# Editing an antibody Fv against a HEAT repeat protein

The target is a HEAT repeat domain-containing protein from the Terrabacteria group, possibly a single domain of it. The site is a helical surface where acidic residues and lysines are interspersed with hydrophobic side chains.

Target sequence: MDNKRWYDKEPTLSLAVSLIKNSKDDVQKKCAEFIKLKAQDFGIVLNSHLFGAFDYVLHRWYDNNEELSEAFLYLKEADDETRKQIAIEIIAFLEKAETV

Starting Fv: VH: DVQLQESGPSLVKPSQTLSLTCSVTGDSVGRYFWSWIRKFPGNRLEYMGYVSTSGVVLYNPSLKSRISITRDTSKNQYYLDLNSVTTEDTATYYCANGSLDYWGQGTLVTVSA VL: DIVLTQSPATLSVTPGNSVSLSCRASQSIISSLHWYQQKSHESPRLLIKYSSKRQSGIPSRFRGRGRGTRFRLSINSVETEDFGMYFCQQSIEEFYTFGGGTKLEIK

This is the structural model for those sequences.
Amino acid sequence: MDNKRWYDKEPTLSLAVSLIKNSKDDVQKKCAEFIKLKAQDFGIVLNSHLFGAFDYVLHRWYDNNEELSEAFLYLKEADDETRKQIAIEIIAFLEKAETV
Amino acid sequence: DVQLQESGPSLVKPSQTLSLTCSVTGDSVGRYFWSWIRKFPGNRLEYMGYVSTSGVVLYNPSLKSRISITRDTSKNQYYLDLNSVTTEDTATYYCANGSLDYWGQGTLVTVSA
Amino acid sequence: DIVLTQSPATLSVTPGNSVSLSCRASQSIISSLHWYQQKSHESPRLLIKYSSKRQSGIPSRFRGRGRGTRFRLSINSVETEDFGMYFCQQSIEEFYTFGGGTKLEIK
Repeated sequence: MDNKRWYDKEPTLSLAVSLIKNSKDDVQKKCAEFIKLKAQDFGIVLNSHLFGAFDYVLHRWYDNNEELSEAFLYLKEADDETRKQIAIEIIAFLEKAETV
Repeated sequence: DVQLQESGPSLVKPSQTLSLTCSVTGDSVGRYFWSWIRKFPGNRLEYMGYVSTSGVVLYNPSLKSRISITRDTSKNQYYLDLNSVTTEDTATYYCANGSLDYWGQGTLVTVSA
Repeated sequence: DIVLTQSPATLSVTPGNSVSLSCRASQSIISSLHWYQQKSHESPRLLIKYSSKRQSGIPSRFRGRGRGTRFRLSINSVETEDFGMYFCQQSIEEFYTFGGGTKLEIK
């Protein structure tokens, strides 16, 4: 294993997550909804019994944000190309949120 | 598979509220994003907005002061309310899922005095 | 708003010939462009997602390409069932917009 965080491996994803982390709470929640919309578009499905186990362990900066934690599970389940496409769209979403 | 069916009045008078229901079968309305789209005479499509899995809404900015999208998970339905309609709101209204790959059959709503 | 401009507004074609439909975005949408077909008295039908990903059950004569601001839908050897309206739609933002459509009609 060797990346410390699941999003550090790919530069576009790493940027997207950094931008989300530095956004206001209401923007983070809207972005979480956007991520789930894009996951639905790609047909990403979660393993429901592991979802609860991950939410129990609080080791990450987003663990107490239910909306982001769920959205990030969708990103973790995606293949590499899908994750990059969603990351591109996250960055575009956040740029629009900054100008509004 | 998911199926969607619009219902509501076909004729609404100016200044009234246009109210439509989308009935969803084949899956829970709470599990997915759900959208409303309309098609004007002349074949122009307009995205009206969505309701999310957590009940969060997005509205088309041009409609934001007049539009409401809500859902009732116990009835497996979601709804469109469009206030203060004019004849320019005459269109075929569609419900669809969030990724727009499942559409209802559409319902024509005419706004006329 | 991201404006999608489709051209031409109408394409007349004899069955068996090939056509190409254009969709141009007012700003880059990368590859977040989707194509729909709508026949008379039917709902829109998704043909192509993300510029080039043909959906299940869509004939291989339908092909999409493009990235950035310029996108095309090609139909090789048009069949009589292909006549109708074609729309492009962008999803780079959560506020989706559609193109004005291209009508494909028999010549």

All structures and binding effects described here are computed predictions, not experimental findings. Numbering is sequential along each chain. Binder residues carry a VH or VL label, and unlabelled residues belong to the target.

In the starting design, which is the first running best, VH meets E33, K36, L37, Q40 and D41. VL covers F34, K38, D41, F42 and a helical stretch from Q85 to A92.

## Candidate 1

Under the VH G98A and VL I30H/E93D variant, interaction with the target is predicted to be favoured, and this becomes the running best. VL E93 only grazes F34 and K96, whereas the shorter aspartate rests against F93 and forms a salt bridge with K96. VL H30 keeps the contact with I88, and VH A98 stays marginal. Elsewhere, VL F95 reaches K96, the VH R31 backbone bonds to Q40, and VL Y96 replaces the VL S91 side chain in bonding to K38. The salt bridge plausibly helps, but its effect is not isolated.

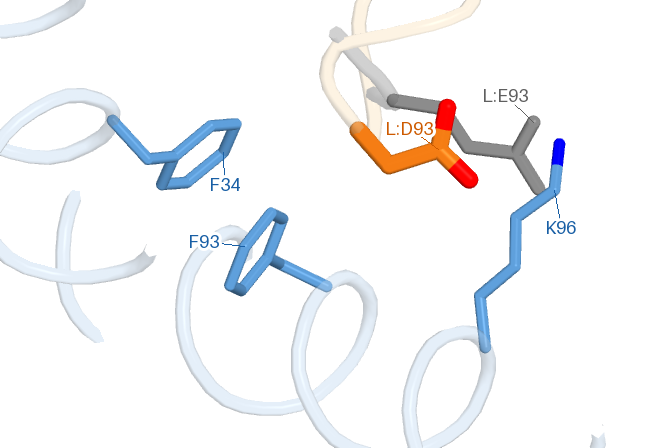
VL E93D, with the old side chain in gray, the new one in orange, and target F34, F93 and K96 in blue. The close-ups each come from a single predicted structure, whose polar contacts are dashed; the text counts only contacts that most of the models share.

## Candidate 2

In terms of predicted binding, VH R31S with VL S32R/F95Q is a large step backward from the running best. No reliable pose emerges, so the new contacts are unknown. Beforehand, VL S32 hydrogen-bonds to Q85 and E89, VL F95 lies against K96, and the VH R31 backbone bonds to Q40. Arginine complements E89 in charge but may be too long for the space serine occupies.

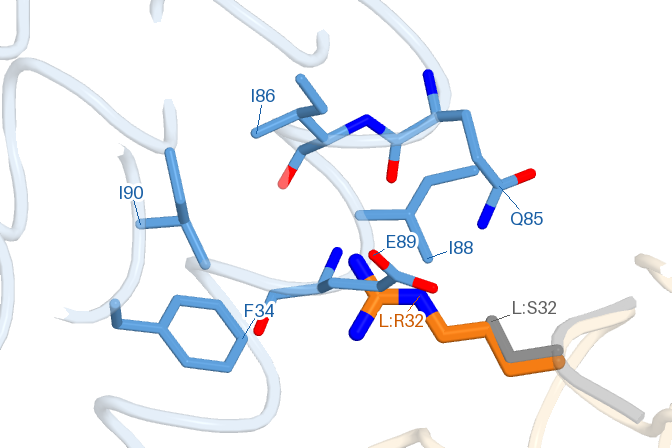
VL S32R overlaid on the earlier pose, near target Q85, I88 and E89.

## Candidate 3

If VL D93Q/Y96E is applied to the binder, binding is expected to go down. VL E96 turns the tyrosine's hydrogen bond to K38 into a salt bridge. However, neutral VL Q93 gives up the K96 salt bridge and the F93 contact, while VL F95 loses its packing against K96 and VL Y50 its packing against E89. These losses appear to outweigh the new charge pair.

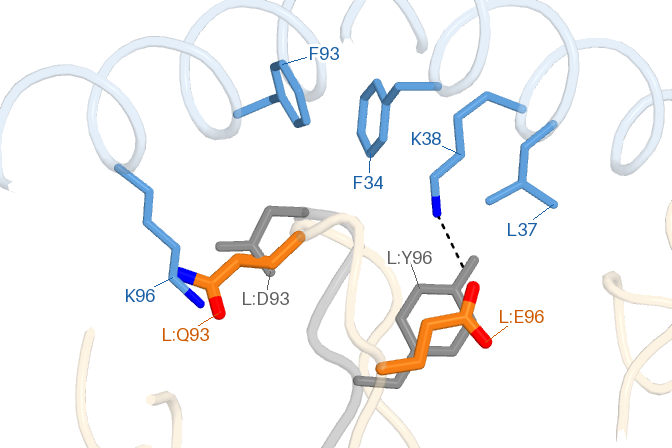
VL D93Q/Y96E with target F34, K38, F93 and K96.

## Candidate 4

With VH F33Y and VL S91E/Y96W, the modelled interaction is strongly disfavoured. In the running best, VH F33 sits against K36, L37 and Q40, while VL Y96 and the VL S91 backbone hydrogen-bond to K38. The variant cannot be placed with confidence. All three replacements add bulk and tryptophan lacks the tyrosine hydroxyl, so crowding or a lost bond could be responsible.

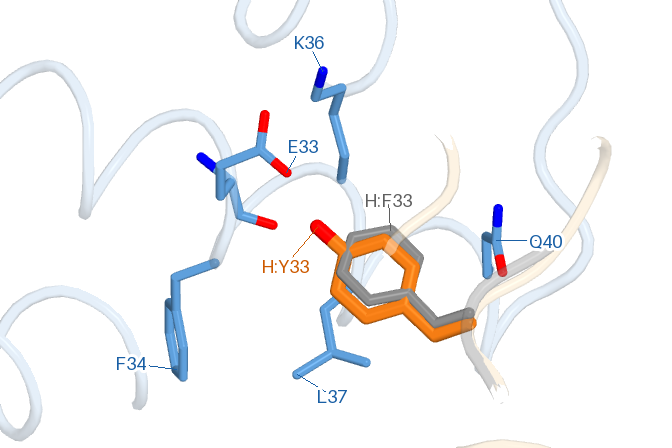
VH F33Y overlaid on the earlier pose, beside target K36, L37 and Q40.

## Candidate 5

For computed binding, VL E94K/F95R is a step backward from the running best. VL K94 lies against F34 and F93 as the glutamate does, but VL R95 loses the phenylalanine's contact with K96, and the bond from VL Y96 to K38 disappears. Added positive charge may suit this loop poorly because it faces two target lysines.

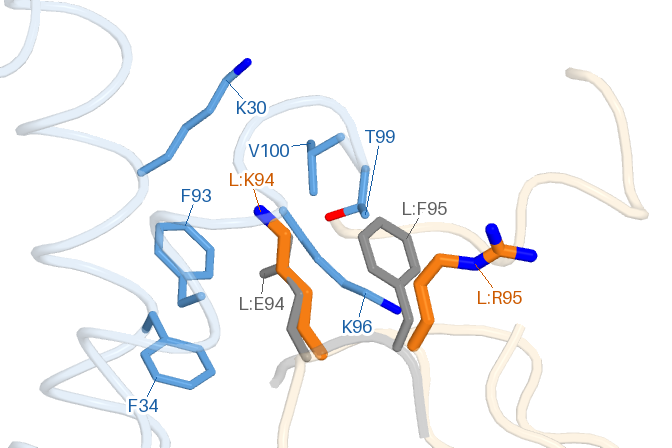
VL E94K/F95R with target F34, F93 and K96.

## Candidate 6

If VH Y50P/S52D and VL S91A are applied, predicted binding drops sharply, leaving no dependable pose. Before the edits, VH Y50 touches L37 and VH S52 hydrogen-bonds to E33. Aspartate would probably repel E33, and proline could distort the strand leading into CDR-H2. VL S91 bonds to K38 through its backbone, which alanine could in principle still do.

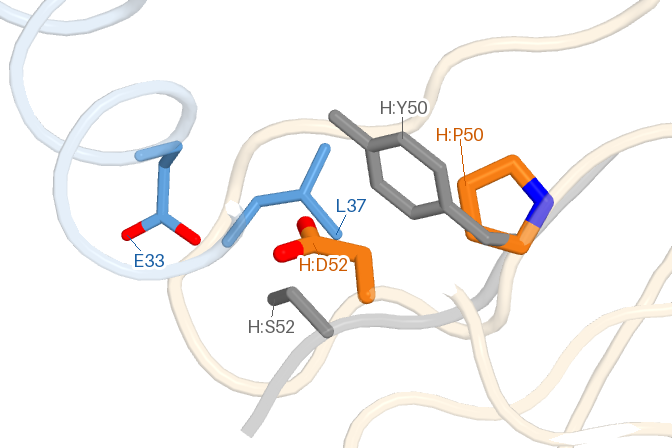
VH Y50P/S52D overlaid on the earlier pose, near target E33 and L37.

## Candidate 7

Under the VH S99Y and VL S91H variant, interaction is predicted to be heavily disfavoured. Both serines lie close to the target, VH S99 against D41 and VL S91 at K38. Rings may not fit in their place, although the variant's geometry is too uncertain to confirm this.

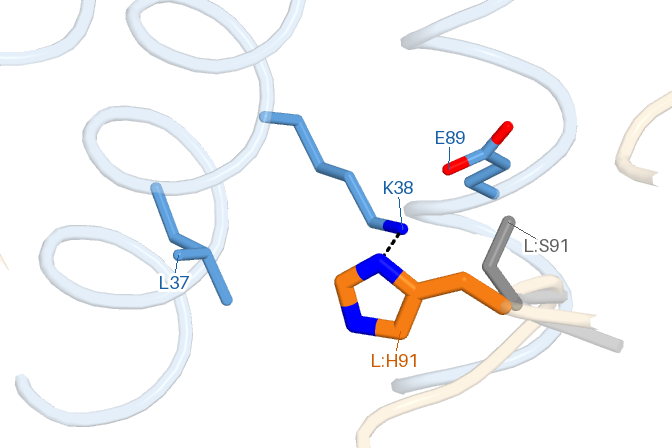
VL S91H with target L37, K38 and E89.

## Candidate 8

In terms of modelled binding, VH F33H with VL S91Q/D93Q falls far behind the running best. Histidine offers L37 a more polar ring than phenylalanine, VL Q91 adds length near K38, and VL Q93 lacks the charge that pairs with K96. Without a trustworthy pose, these possible costs cannot be told apart.

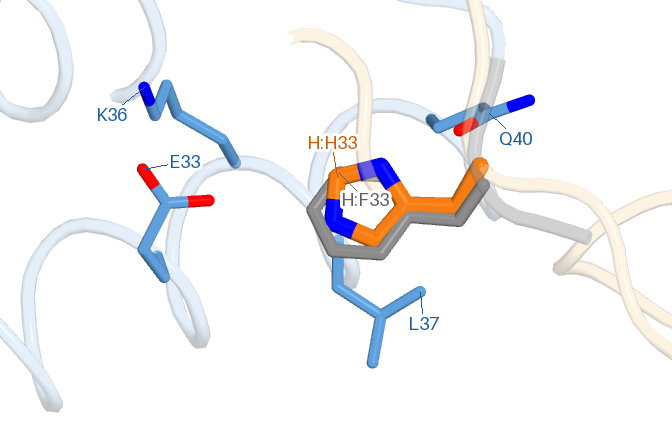
VH F33H with target E33, K36, L37 and Q40.

## Candidate 9

If the binder takes VL I92R/D93Y/F95Q, binding is expected to fall steeply. In the running best, this part of CDR-L3 covers E89, A92, F93 and K96. The edits remove two hydrophobic side chains and the acidic partner of K96, which may explain why no convincing complex forms in the prediction.

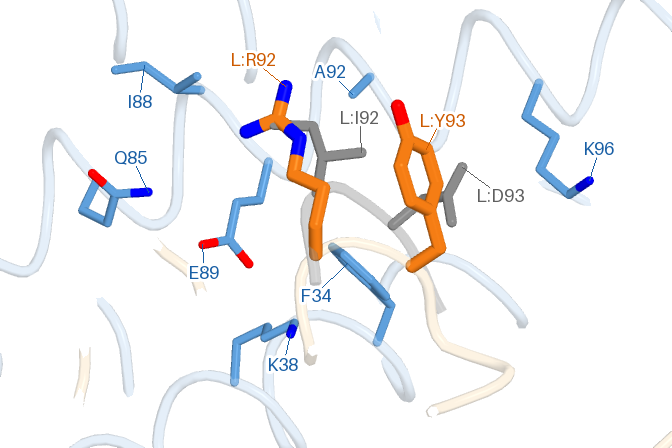
VL I92R/D93Y with target E89, A92 and K96.

## Candidate 10

With VH S52H and VL D93F/Y96L, the computed interaction is strongly disfavoured. The original side chains make polar links to E33, K96 and K38, respectively. The new arrangement is unresolved, but phenylalanine and leucine side chains cannot hydrogen-bond, so both target lysines probably lose a polar partner.

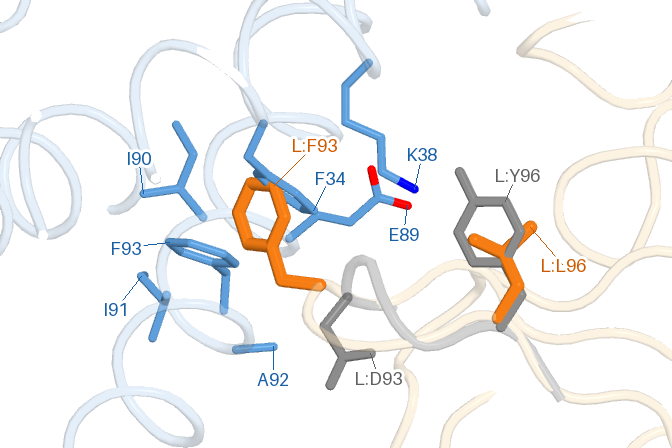
VL D93F/Y96L overlaid on the earlier pose, near target F34, K38 and F93.

## Candidate 11

For predicted binding, VH S99N with VL I92H/E94M is a major step backward. Beforehand, VH S99 touches D41, VL I92 meets E89 and A92, and VL E94 lies against F34 and F93. Asparagine and histidine may fit their close contacts poorly, but no firm pose is available to identify the cause.

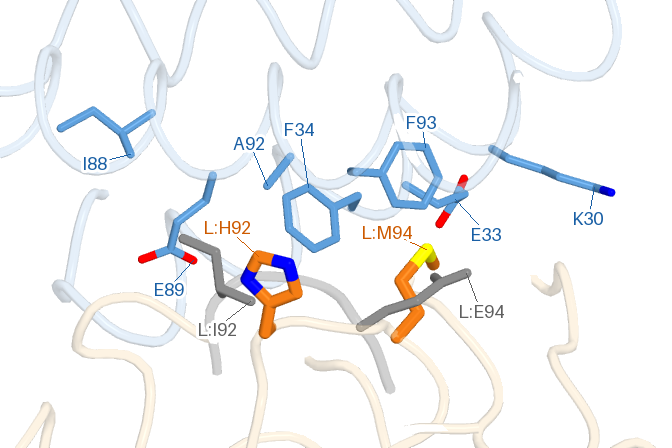
VL I92H/E94M with target F34, E89, A92 and F93.

## Candidate 12

If VH V56F and VL Y50R/D93K are applied, modelled binding goes down. VL Y50 hydrogen-bonds to D41 and E89 and lies against F42, Q85 and E89. Arginine forms a salt bridge with D41 but otherwise keeps only F42. VL K93 still touches K96, now with a like charge. VH F56 adds K30 to the valine's contact with E33, and the VH R31 bond to Q40 is lost. The reduced coverage and reversed charge are likely costs.

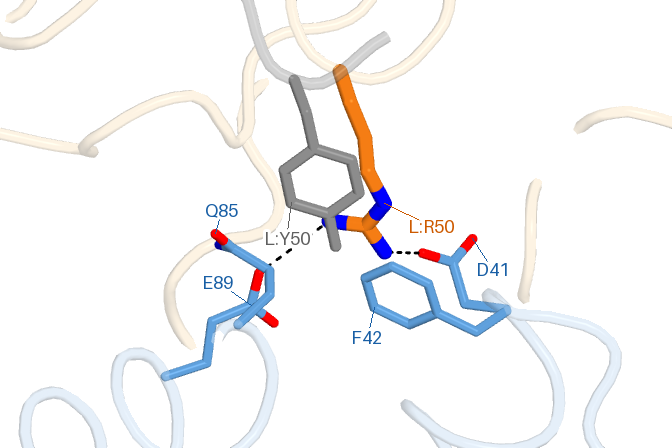
VL Y50R with target D41, F42, Q85 and E89.

## Candidate 13

Under the VH R31K/Y32K variant, interaction is predicted to be favoured, and both edits join the running best. VH K32 rests against Q40 as the tyrosine does, while VH K31 loses the backbone bond to Q40 and makes no lasting contact. The contacts do not explain the gain.

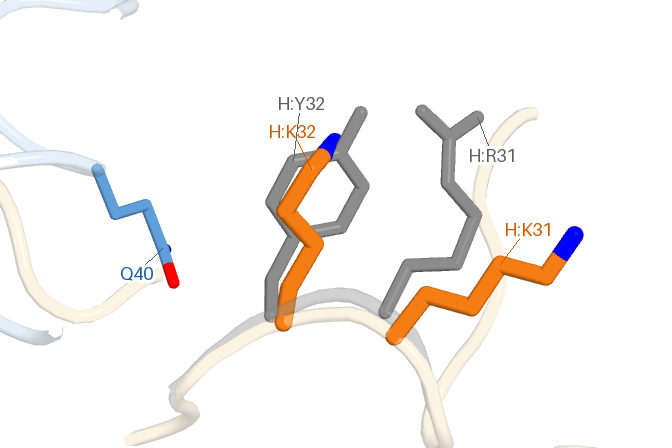
VH R31K/Y32K with target Q40.

## Candidate 14

In terms of computed binding, VH V56S with VL E94P/F95N improves on the running best and replaces it. VH S56 hydrogen-bonds to E33, which valine merely touches. VH Y50 also gains a bond to E33, and both it and VH F33 now lie against that residue, although VH S54 loses its bond. VL P94 keeps the contacts with F34 and F93, while VL N95 leaves K96 and VL I92 leaves E89. Hydroxyls around a carboxylate and a nonpolar ring beside two phenylalanines could each contribute.

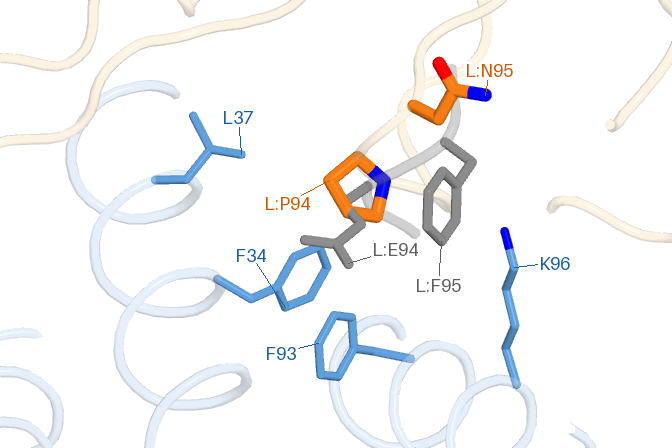
VL E94P/F95N with target F34, F93 and K96.

## Candidate 15

If VH S99T and VL S32G are applied, binding is expected to decline. Threonine touches Q40 and D41 but lacks the hydrogen bond that VH S99 now makes to the Q40 backbone. Glycine removes the VL S32 bond to E89, and VL I92 shifts from A92 to E89. Losing these serine bonds is a reasonable explanation.

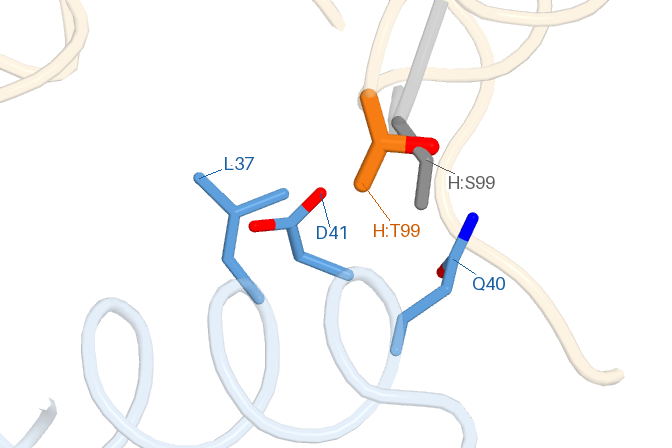
VH S99T with target L37, Q40 and D41.

## Candidate 16

With VH Y50L/S52Y and VL Y50F, the modelled interaction is greatly disfavoured, and the binder's placement is uncertain. The VH edits remove one hydroxyl bonded to E33 and move another onto a much larger side chain. VL F50 keeps the ring but lacks the hydroxyl that bonds to D41 and E89. Disrupted hydrogen bonding to these acids is a plausible cause.

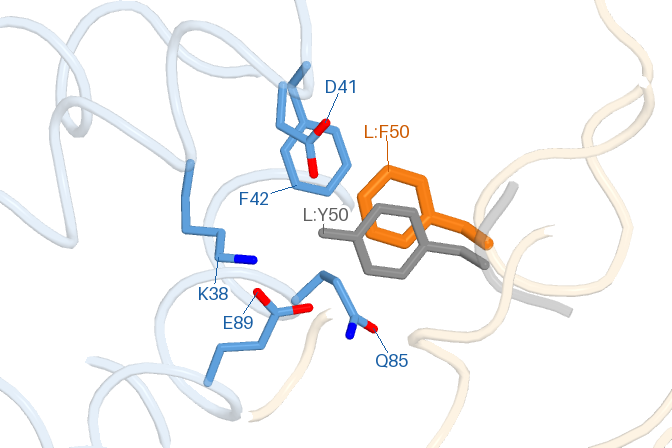
VL Y50F with target D41, F42, Q85 and E89.

## Candidate 17

In terms of predicted binding, VH F33R/N97L is a large step backward, with no credible pose. VH F33 spans E33, K36, L37 and Q40, whereas VH N97 only brushes Q40. Arginine would replace a broad nonpolar contact with a positive charge near K36, though an effect of leucine on CDR-H3 cannot be excluded.

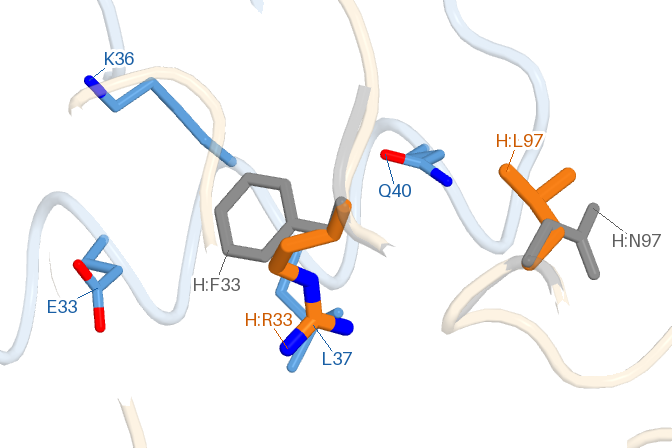
VH F33R/N97L overlaid on the earlier pose, beside target E33, K36, L37 and Q40.

## Final design

Candidate 14 is the overall best, carrying VH R31K/Y32K/V56S/G98A and VL I30H/E93D/E94P/F95N. Its predicted binding is far better than that of the starting design, and its interface is modelled with moderate confidence.

Final Fv: VH: DVQLQESGPSLVKPSQTLSLTCSVTGDSVGKKFWSWIRKFPGNRLEYMGYVSTSGSVLYNPSLKSRISITRDTSKNQYYLDLNSVTTEDTATYYCANASLDYWGQGTLVTVSA VL: DIVLTQSPATLSVTPGNSVSLSCRASQSIHSSLHWYQQKSHESPRLLIKYSSKRQSGIPSRFRGRGRGTRFRLSINSVETEDFGMYFCQQSIDPNYTFGGGTKLEIK

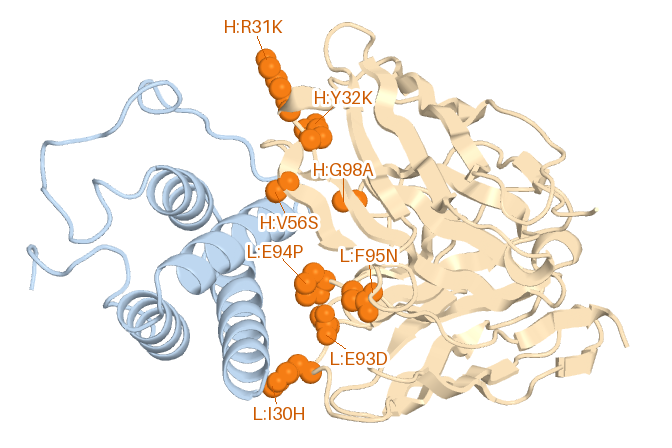
The whole final complex, with the target in pale blue, the binder in pale orange and side chains that differ from the start as orange spheres.

## What the predictions favour

Every candidate combines edits, so preferences at single positions are inferences. Around the target's acids, the predictions favour hydroxyls: VH Y50, VH S52 and VH S56 at E33, VL Y50 at D41 and E89, and VL S32 at E89. Complementary charges accompany them, with VL D93 at K96, VL K49 at D41 and VL K53 at E81.

Nonpolar contact comes from VH F33 over L37, VL I92 against A92, and VL P94 against F34 and F93. Serine appears to suit VH position 99, beside Q40 and D41, and VL position 91, beside K38. VH positions 31 and 32 and VL positions 30 and 95 accept some change.

The predictions argue against enlarging the interface serines, stripping hydroxyls from the contacting tyrosines, making VH F33 more polar, placing an acid beside E33, or adding positive charge to CDR-L3. Every candidate that replaces VL D93 is also predicted to bind less well, which supports keeping a short acidic side chain opposite K96.